User: My target is an ArsR-domain bacterial regulatory protein from a mine drainage metagenome: MISSDNANKAVERLVDLGICTVEAINNAKTEAEKLMTPAYEARLRHLEKYLGAIAGSTRLRIIYLLSIREMCVCELESALKLSQSTTSHHLSVLEQTGILQRKRRSRRVFYILNRHRLTNDLVDILKGPGEDDI

My starting minibinder is: DDDEDADMSPEEYARAHREFLRAVAEFLRLIREMEANGDDDDEAEDRVFRALLRVLRLFSRLYRYARRQNQ

Predicted structure:
């Protein structure tokens, strides 16, 4: 199943971020078209959603705050100076990436950054598929 | 203003771009060292995580700039 949605945009964003050259991306596009599968396309869409979630300035601030320690929503609201609804929205977007865990402590729900998951995800993204084979 | 890095000059972008590439290389180097030498203690994992946070900070700056240029 070929999708025109976000596969090319994800690769172009990597070029814009300086991870790859334009020529390397063009060569990779040619190779990817030969190897493109529905699973590969789904992975590229997932990576685009993932990168968009963690690159947002508010959500990156949440990641930095939670790297210090676990926090409840009210602590995040106070640190970010945002409403509960806005803060909860950002947390929901980050939860969809799988890098946040929720735990109940007494009467509060705390958010915890899964540092290993975030690290492994970024290793996978930054190495690319070919580097793992070589 | 809306974002600190939204209006980077081309020269500032190129500099941030080089910093990002160095940060990615350092992060991946630390990962390879942990794999080659076996897993070390919490200090090694913290060093890797701090390198990752630096990559994310630089990535966020470049990503927002690149997104505006592609609009």
């Amino acid at each position: 199943m070929i999708s025109s949605d976000n596969a090319n945009k994800a690769v172009e964003r990597l070029v814009d971020l300086g991870i790859c050259t334009v020529e390397a991306i063009n060569n990779a596009k040619t190779e990817a078209e030969k190897l493109m599968t529905p699973a590969y396309e789904a992975r590229l869409r997932h990576l685009e959603k993932y990168l968009g979630a963690i690159a947002g300035s508010t959500r990156l601030r949440i990641i930095y705050l939670l790297s210090i320690r676990e926090m409840c929503v009210c602590e995040l609201e106070s640190a970010l100076k945002l409403s509960q609804s806005t803060t909860s929205h950002h947390l929901s977007v980050l939860e969809q990436t799988g890098i946040l865990q929720r735990k109940r402590r007494s009467r509060r729900v705390f958010y915890i950054l899964n540092r290993h998951r975030l690290t492994n995800d970024l290793v996978d993204i930054l190495k690319g598929p070919g580097e793992d084979d070589i | 203003d809306d974002d600190e890095d939204a209006d980077m000059s081309p020269e500032e972008y190129a500099r941030a771009h080089r910093e990002f590439l160095r940060a990615v290389a350092e992060f991946l180097r630390l990962i390879r060292e942990m794999e080659a030498n076996g897993d070390d203690d919490d200090e090694a994992e913290d060093r890797v995580f701090r390198a990752l946070l630096r990559v994310l900070r630089l990535f966020s700056r470049l990503y927002r700039y690149a997104r505006r240029q592609n609009q």

Where do they meet?

Advisor: Two binder helices cover a largely hydrophobic, helical site. The first lies against target Thr119, Leu122, Val123 and Leu126. The second runs from target Arg115 past Tyr64 and Leu60 to Leu51 and Ala55. All structures, gains, losses and ties here are computed estimates, not measurements.

User: Binder Leu21 has no steady target contact. True or false: L21R is predicted to bind less tightly than the start.

Advisor: False; it is predicted to bind more tightly and becomes the reference, the best design so far, on which the next step builds. Arg21 has no steady partner either, so contacts don't explain the gain.

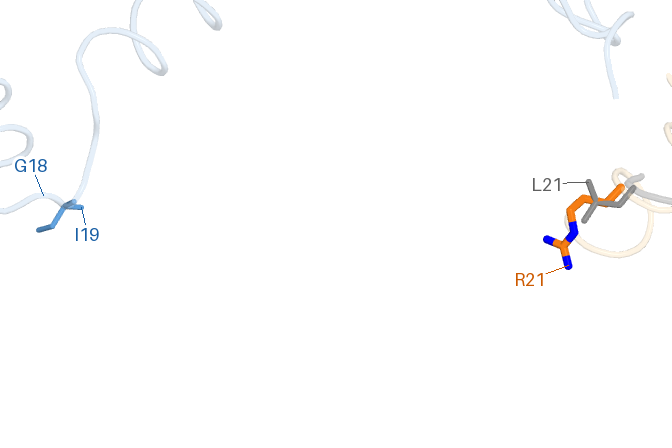
L21R near target Gly18 and Ile19, with the old side chain gray, the new one orange and target residues blue. These views use one predicted model apiece and draw its polar contacts as dashes; the text follows the consensus of the predictions, so the two can differ.

User: Binder Phe59 rests on target Leu51 and Ala55, and binder Arg64 grazes target Ser57. True or false: F59H/R64F would boost predicted affinity.

Advisor: False; predicted affinity drops sharply. No reliable pose emerges, so neither change can be singled out.

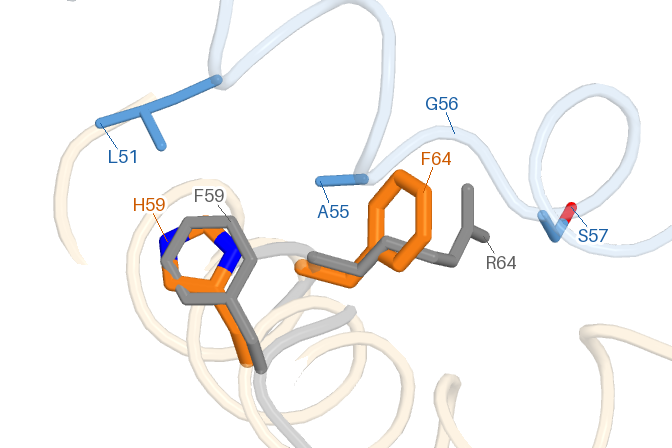
F59H/R64F overlaid on the earlier pose, near target Leu51, Ala55 and Ser57.

User: V48N/F59D/Y63M also replaces Phe59, along with Val48, which brushes target Thr119, and Tyr63, which covers target Gly52 and Ala55. What would you anticipate?

Advisor: A large predicted decline, with no dependable placement. Burying a charged aspartate against nonpolar residues may contribute.

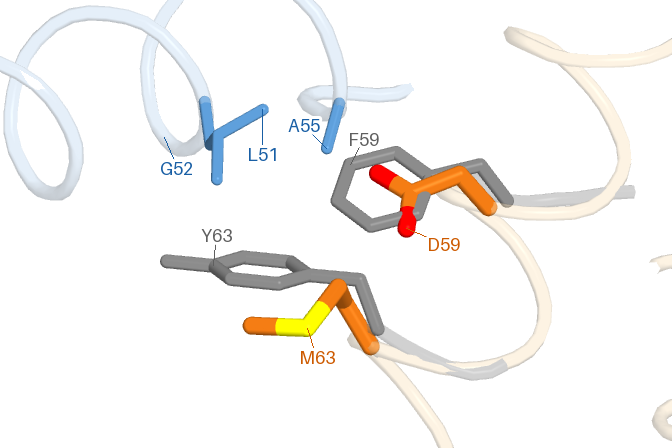
F59D and Y63M overlaid on the earlier pose, near target Leu51, Gly52 and Ala55.

User: Binder Asp46 forms a salt bridge with target Arg115, and binder Phe49 contacts target Ser67, Leu113, Arg115 and Leu118. How does D46I/F49W/F59K stack up?

Advisor: Far behind the reference in the predictions, with its pose uncertain. Removing the acid, enlarging the ring and putting a charge beside target Leu51 could each hurt.

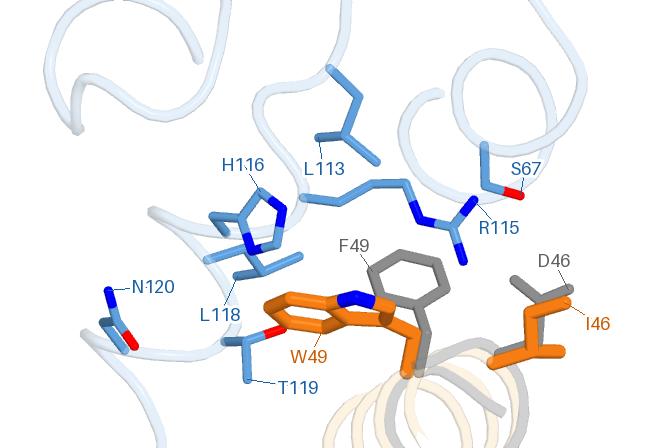
F49W and D46I overlaid on the earlier pose, near target Ser67, Arg115 and Leu118.

User: In the binder, Ala14 has no steady partner, Val24 meets target Leu126, and Leu53 skims target Ile63, Tyr64 and Ser67. After A14R/V24A/L53F, is binding more or less avid?

Advisor: More avid, as modelled, making this the reference. Phe53 packs against target Ile63 and Tyr64, Ala24 keeps target Leu126, and Arg14 stays free. Binder Leu28 also gains target Val123. Fuller packing may help, but no change is isolated.

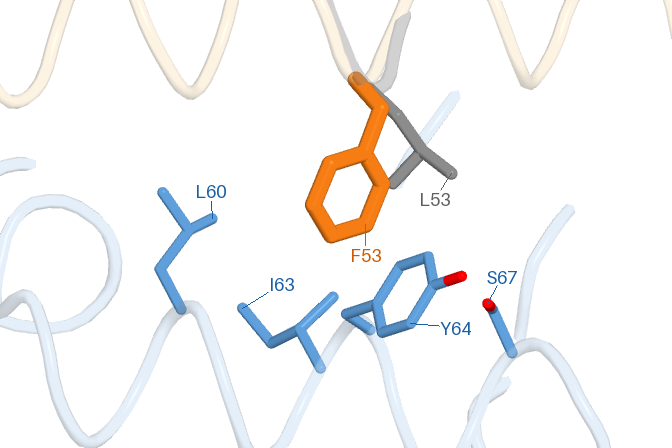
L53F beside target Leu60, Ile63, Tyr64 and Ser67.

User: F49M/F59H/A66V replaces the rings against target Leu113 and Leu51, plus an alanine without steady contacts. Gain, loss or no change?

Advisor: A large predicted loss, and the pose shifts. Met49 only grazes target Ser67 and Arg115. His59 hydrogen-bonds to the target's Leu51 backbone, and binder Glu45 pairs with target Arg115, but lost packing at binder position 49 may outweigh both.

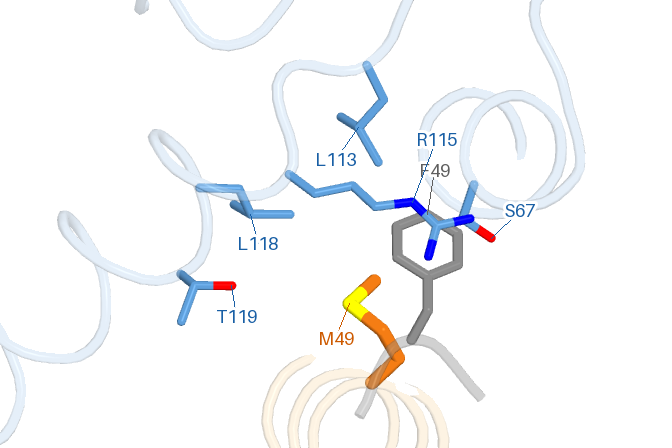
F49M beside target Ser67, Leu113, Arg115 and Leu118.

User: True or false: F49V alone, removing that same ring from target Leu113 and its neighbours, is predicted to bind less tightly.

Advisor: True, predicted binding weakens. Val49 reaches only target Arg115, and binder Leu52 loses target Thr119. Valine seems too short to span this patch.

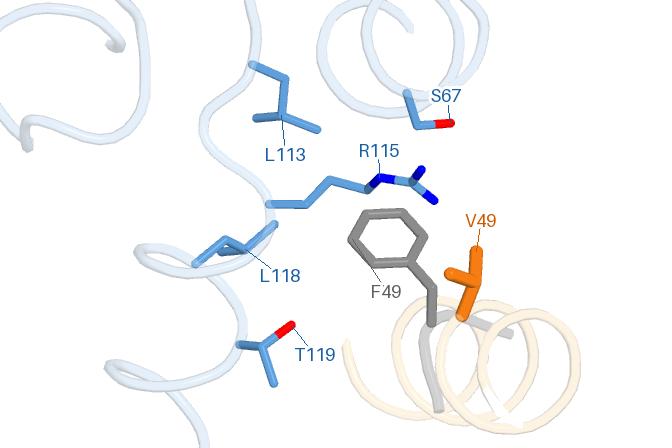
F49V beside target Leu113, Arg115 and Thr119.

User: Binder Phe53 meets target Ile63 and Tyr64, Leu56 meets target Leu60 and Leu122, and Tyr63 covers target Gly52 and Ala55. True or false: F53L/L56I/Y63R would boost predicted affinity.

Advisor: False; computed affinity falls steeply. Leu53 and Arg63 make only glancing contacts, while Ile56 sits against target Ile54, Leu60 and Leu118. Losing two rings or altering the branching at 56 could be responsible.

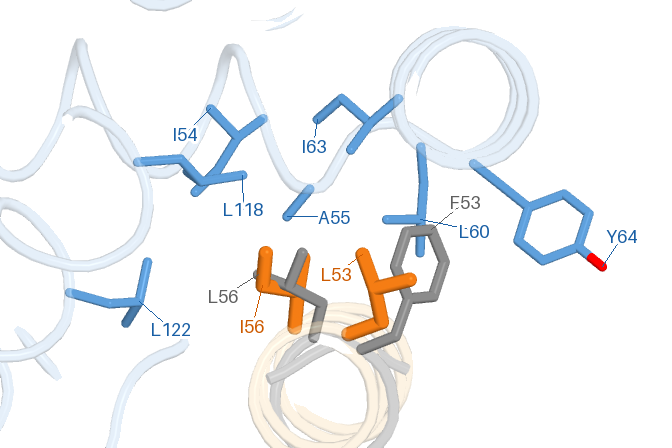
L56I and F53L near target Ile54, Leu60 and Tyr64, with the old binder overlaid on the new pose.

User: Binder Tyr13 lacks a steady contact. What would you anticipate from Y13F?

Advisor: Essentially no predicted change, so the reference stays. Phe13 reaches target Leu17, apparently too peripheral a contact to matter.

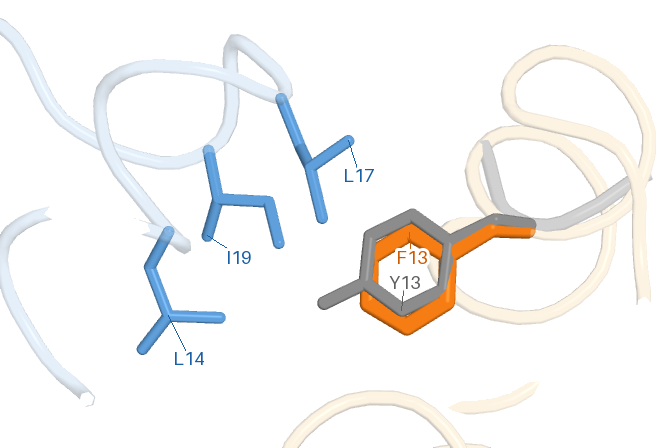
Y13F near target Leu14, Leu17 and Ile19, with the old binder overlaid on the new pose.

User: Binder Leu28 lies against target Val123, Leu126 and Lys127, while Phe49 and Phe59 hold their usual patches. How does L28K/F49Q/F59L compare with the reference?

Advisor: Behind it, by prediction. Lys28 hydrogen-bonds to the target's Leu126 backbone and Gln49 to target Ser67 and Arg115, while Leu59 keeps only target Leu51. The binder shifts, gaining target Leu14 and Ile19, but its Ala24 and Leu52 lose contacts. The polar bonds may not repay the lost packing.

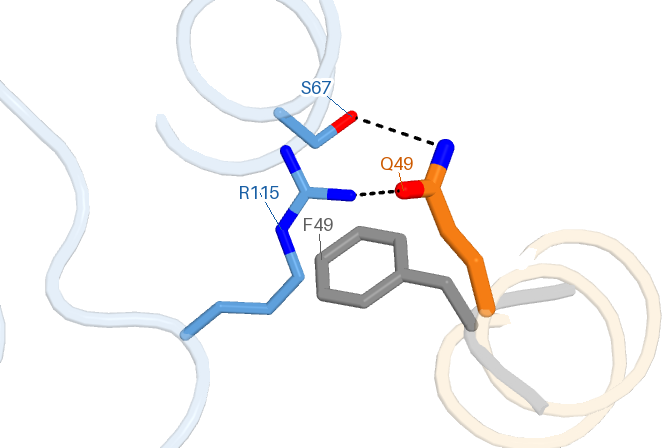
F49Q near target Ser67 and Arg115, with the old binder overlaid on the new pose.

User: Binder Gln69 has no steady partner. After Q69R, is binding more or less avid?

Advisor: Apparently neither; modelled binding looks unchanged, and the reference stands. Arg69 also stays off the target.

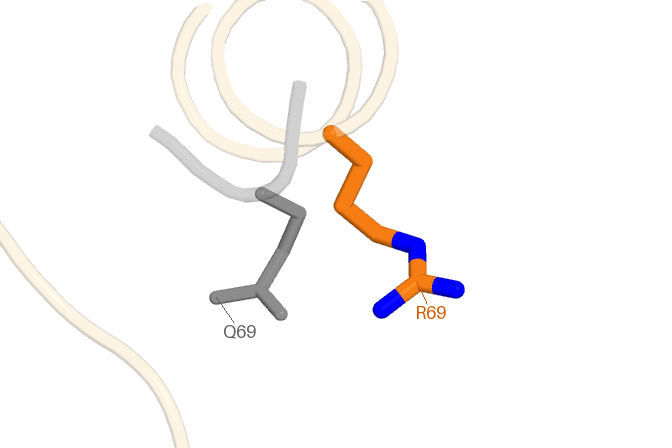
Q69R, with no target residue close enough to draw.

User: Binder Ile31 touches target Val123, and binder Val55 brushes target Leu126. Gain, loss or no change from I31M/V55I?

Advisor: A large predicted loss. Met31 contacts target Thr119 and Val123, and Ile55 still brushes target Leu126. Crowding is possible, but the contacts don't explain the drop.

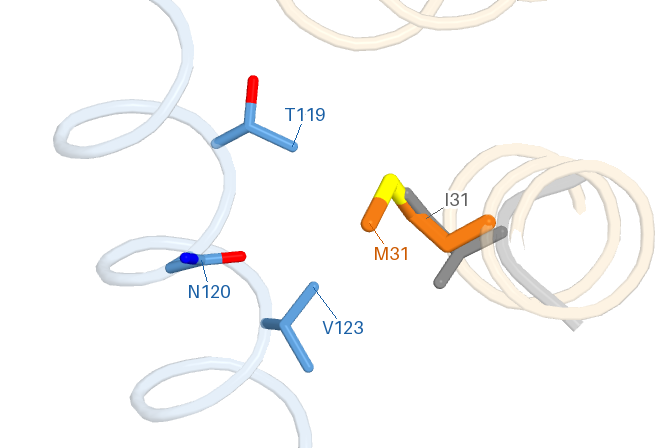
I31M beside target Thr119, Asn120 and Val123.

User: Binder Leu28 sits by target Leu126, Glu45 skims target Arg115 and His116, and Leu52 nestles among target Leu118, Thr119 and Leu122. True or false: L28W/E45D/L52I is predicted to bind less tightly.

Advisor: True, by a wide computed margin. Trp28 loses target Leu126, Ile52 keeps only target Leu122, and Asp45 grazes target Arg115. Binder Val55 gains target Leu126, but binder Ile31 loses target Val123. The leucines' shape may matter as much as their hydrophobicity.

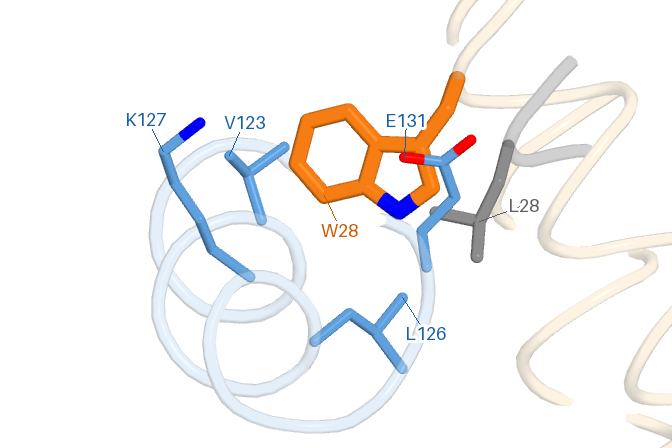
L28W beside target Val123, Leu126 and Lys127.

User: Binder Ile31 rests on target Val123, and Phe59 on target Leu51 and Ala55. True or false: I31V/F59H would boost predicted affinity.

Advisor: True, predicted affinity rises, and this becomes the reference. Val31 keeps its contact. His59 keeps both partners, adds target Ile54 and hydrogen-bonds to the target's Leu51 backbone. A ring that both packs and bonds plausibly suits this spot, though Val31 may contribute. The earlier F59H losses may therefore reflect the accompanying changes.

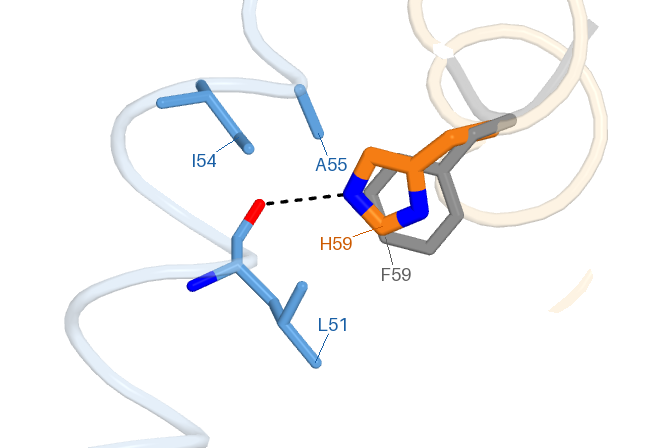
F59H beside target Leu51, Ile54 and Ala55.

User: Binder Phe27 spans target Thr119, Leu122, Val123 and Leu126, and binder Leu56 contacts target Ile54, Leu60 and Leu122. What would you anticipate from F27L/L56F?

Advisor: A large predicted decline, without a trustworthy pose. Shrinking one central side chain could leave a gap, while enlarging the other could cause a clash.

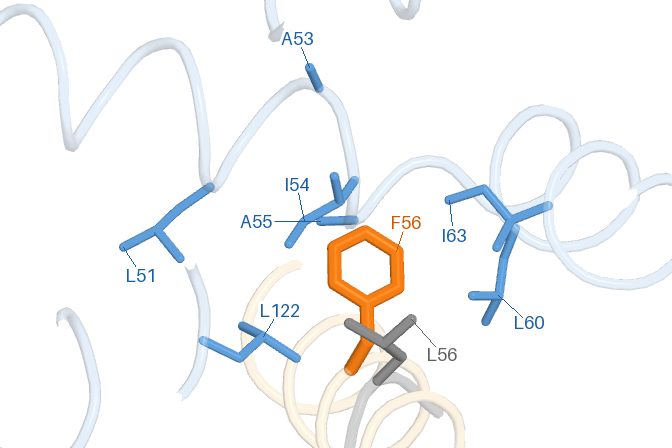
L56F overlaid on the earlier pose, near target Ile54, Leu60 and Leu122.

User: Binder Glu4, in a loop, has no steady contact, and Phe53 now lies on target Leu60 and Tyr64. How does E4L/F53L stack up?

Advisor: Roughly level in predicted binding, so the reference stays. Leu4 is free, Leu53 makes only light contacts, and binder Leu56 picks up target Ile63, perhaps compensating. The ring at 53 looks dispensable here.

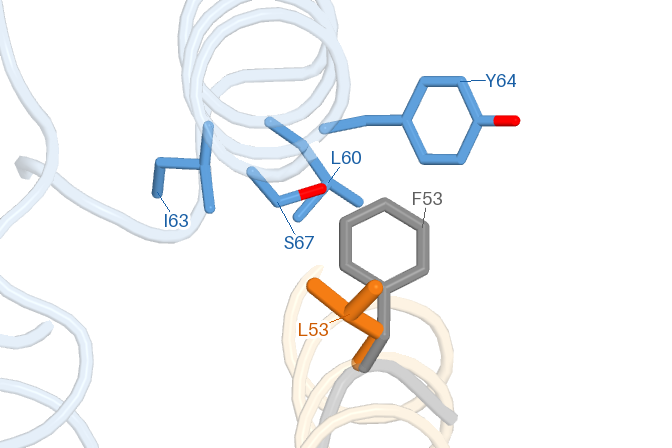
F53L beside target Leu60, Ile63 and Tyr64.

User: Binder Ala66 has no steady partner. Gain, loss or no change from A66V?

Advisor: No appreciable predicted change, and it isn't kept. Val66 finds no partner either. This further points to F49M in the F49M/F59H/A66V loss, although the backgrounds differ.

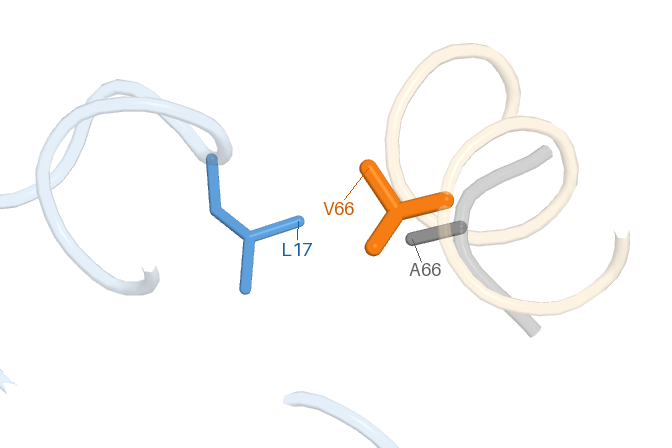
A66V near target Leu17.

User: Which design comes out best?

Advisor: The one carrying A14R/L21R/V24A/I31V/L53F/F59H, predicted to bind far better than the start, with a confidently modelled interface: DDDEDADMSPEEYRRAHREFRRAAAEFLRLVREMEANGDDDDEAEDRVFRALFRVLRLHSRLYRYARRQNQ

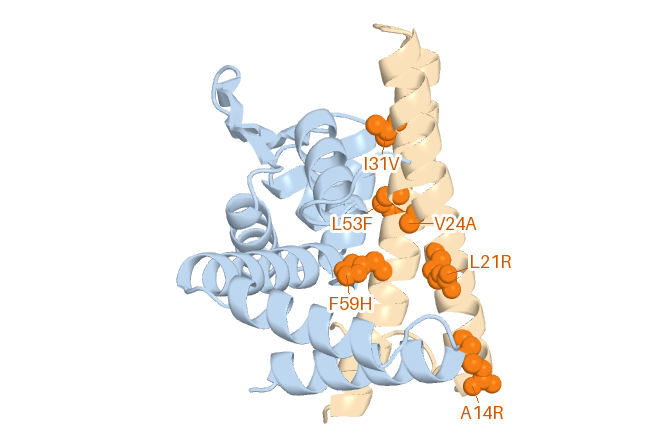
The final complex, with the target pale blue, the binder pale orange and side chains that differ from the start as orange spheres.

User: What does this target want from a binder?

Advisor: The predictions favor a closely fitted hydrophobic face. On the binder's first helix, aromatic Phe27 and aliphatic Leu28 and Val31 surround target Val123. On its second, Phe49 spans the patch at target Leu113, Leu52 and Leu56 fill the centre, and position 53 accepts phenylalanine or leucine. Binder Tyr63 covers target Gly52 and Ala55.

Polar contacts border that face: binder Asp46 pairs with target Arg115, while binder His59 and Ser60 hydrogen-bond to the target backbone at Leu51 and Ala55.

The clearest thing to avoid is shrinking Phe49. The predictions also disfavor variants with a charge at 59, extra bulk at 28, 31 or 56, or isoleucine at 52 or 56, though those warnings come only from combined changes.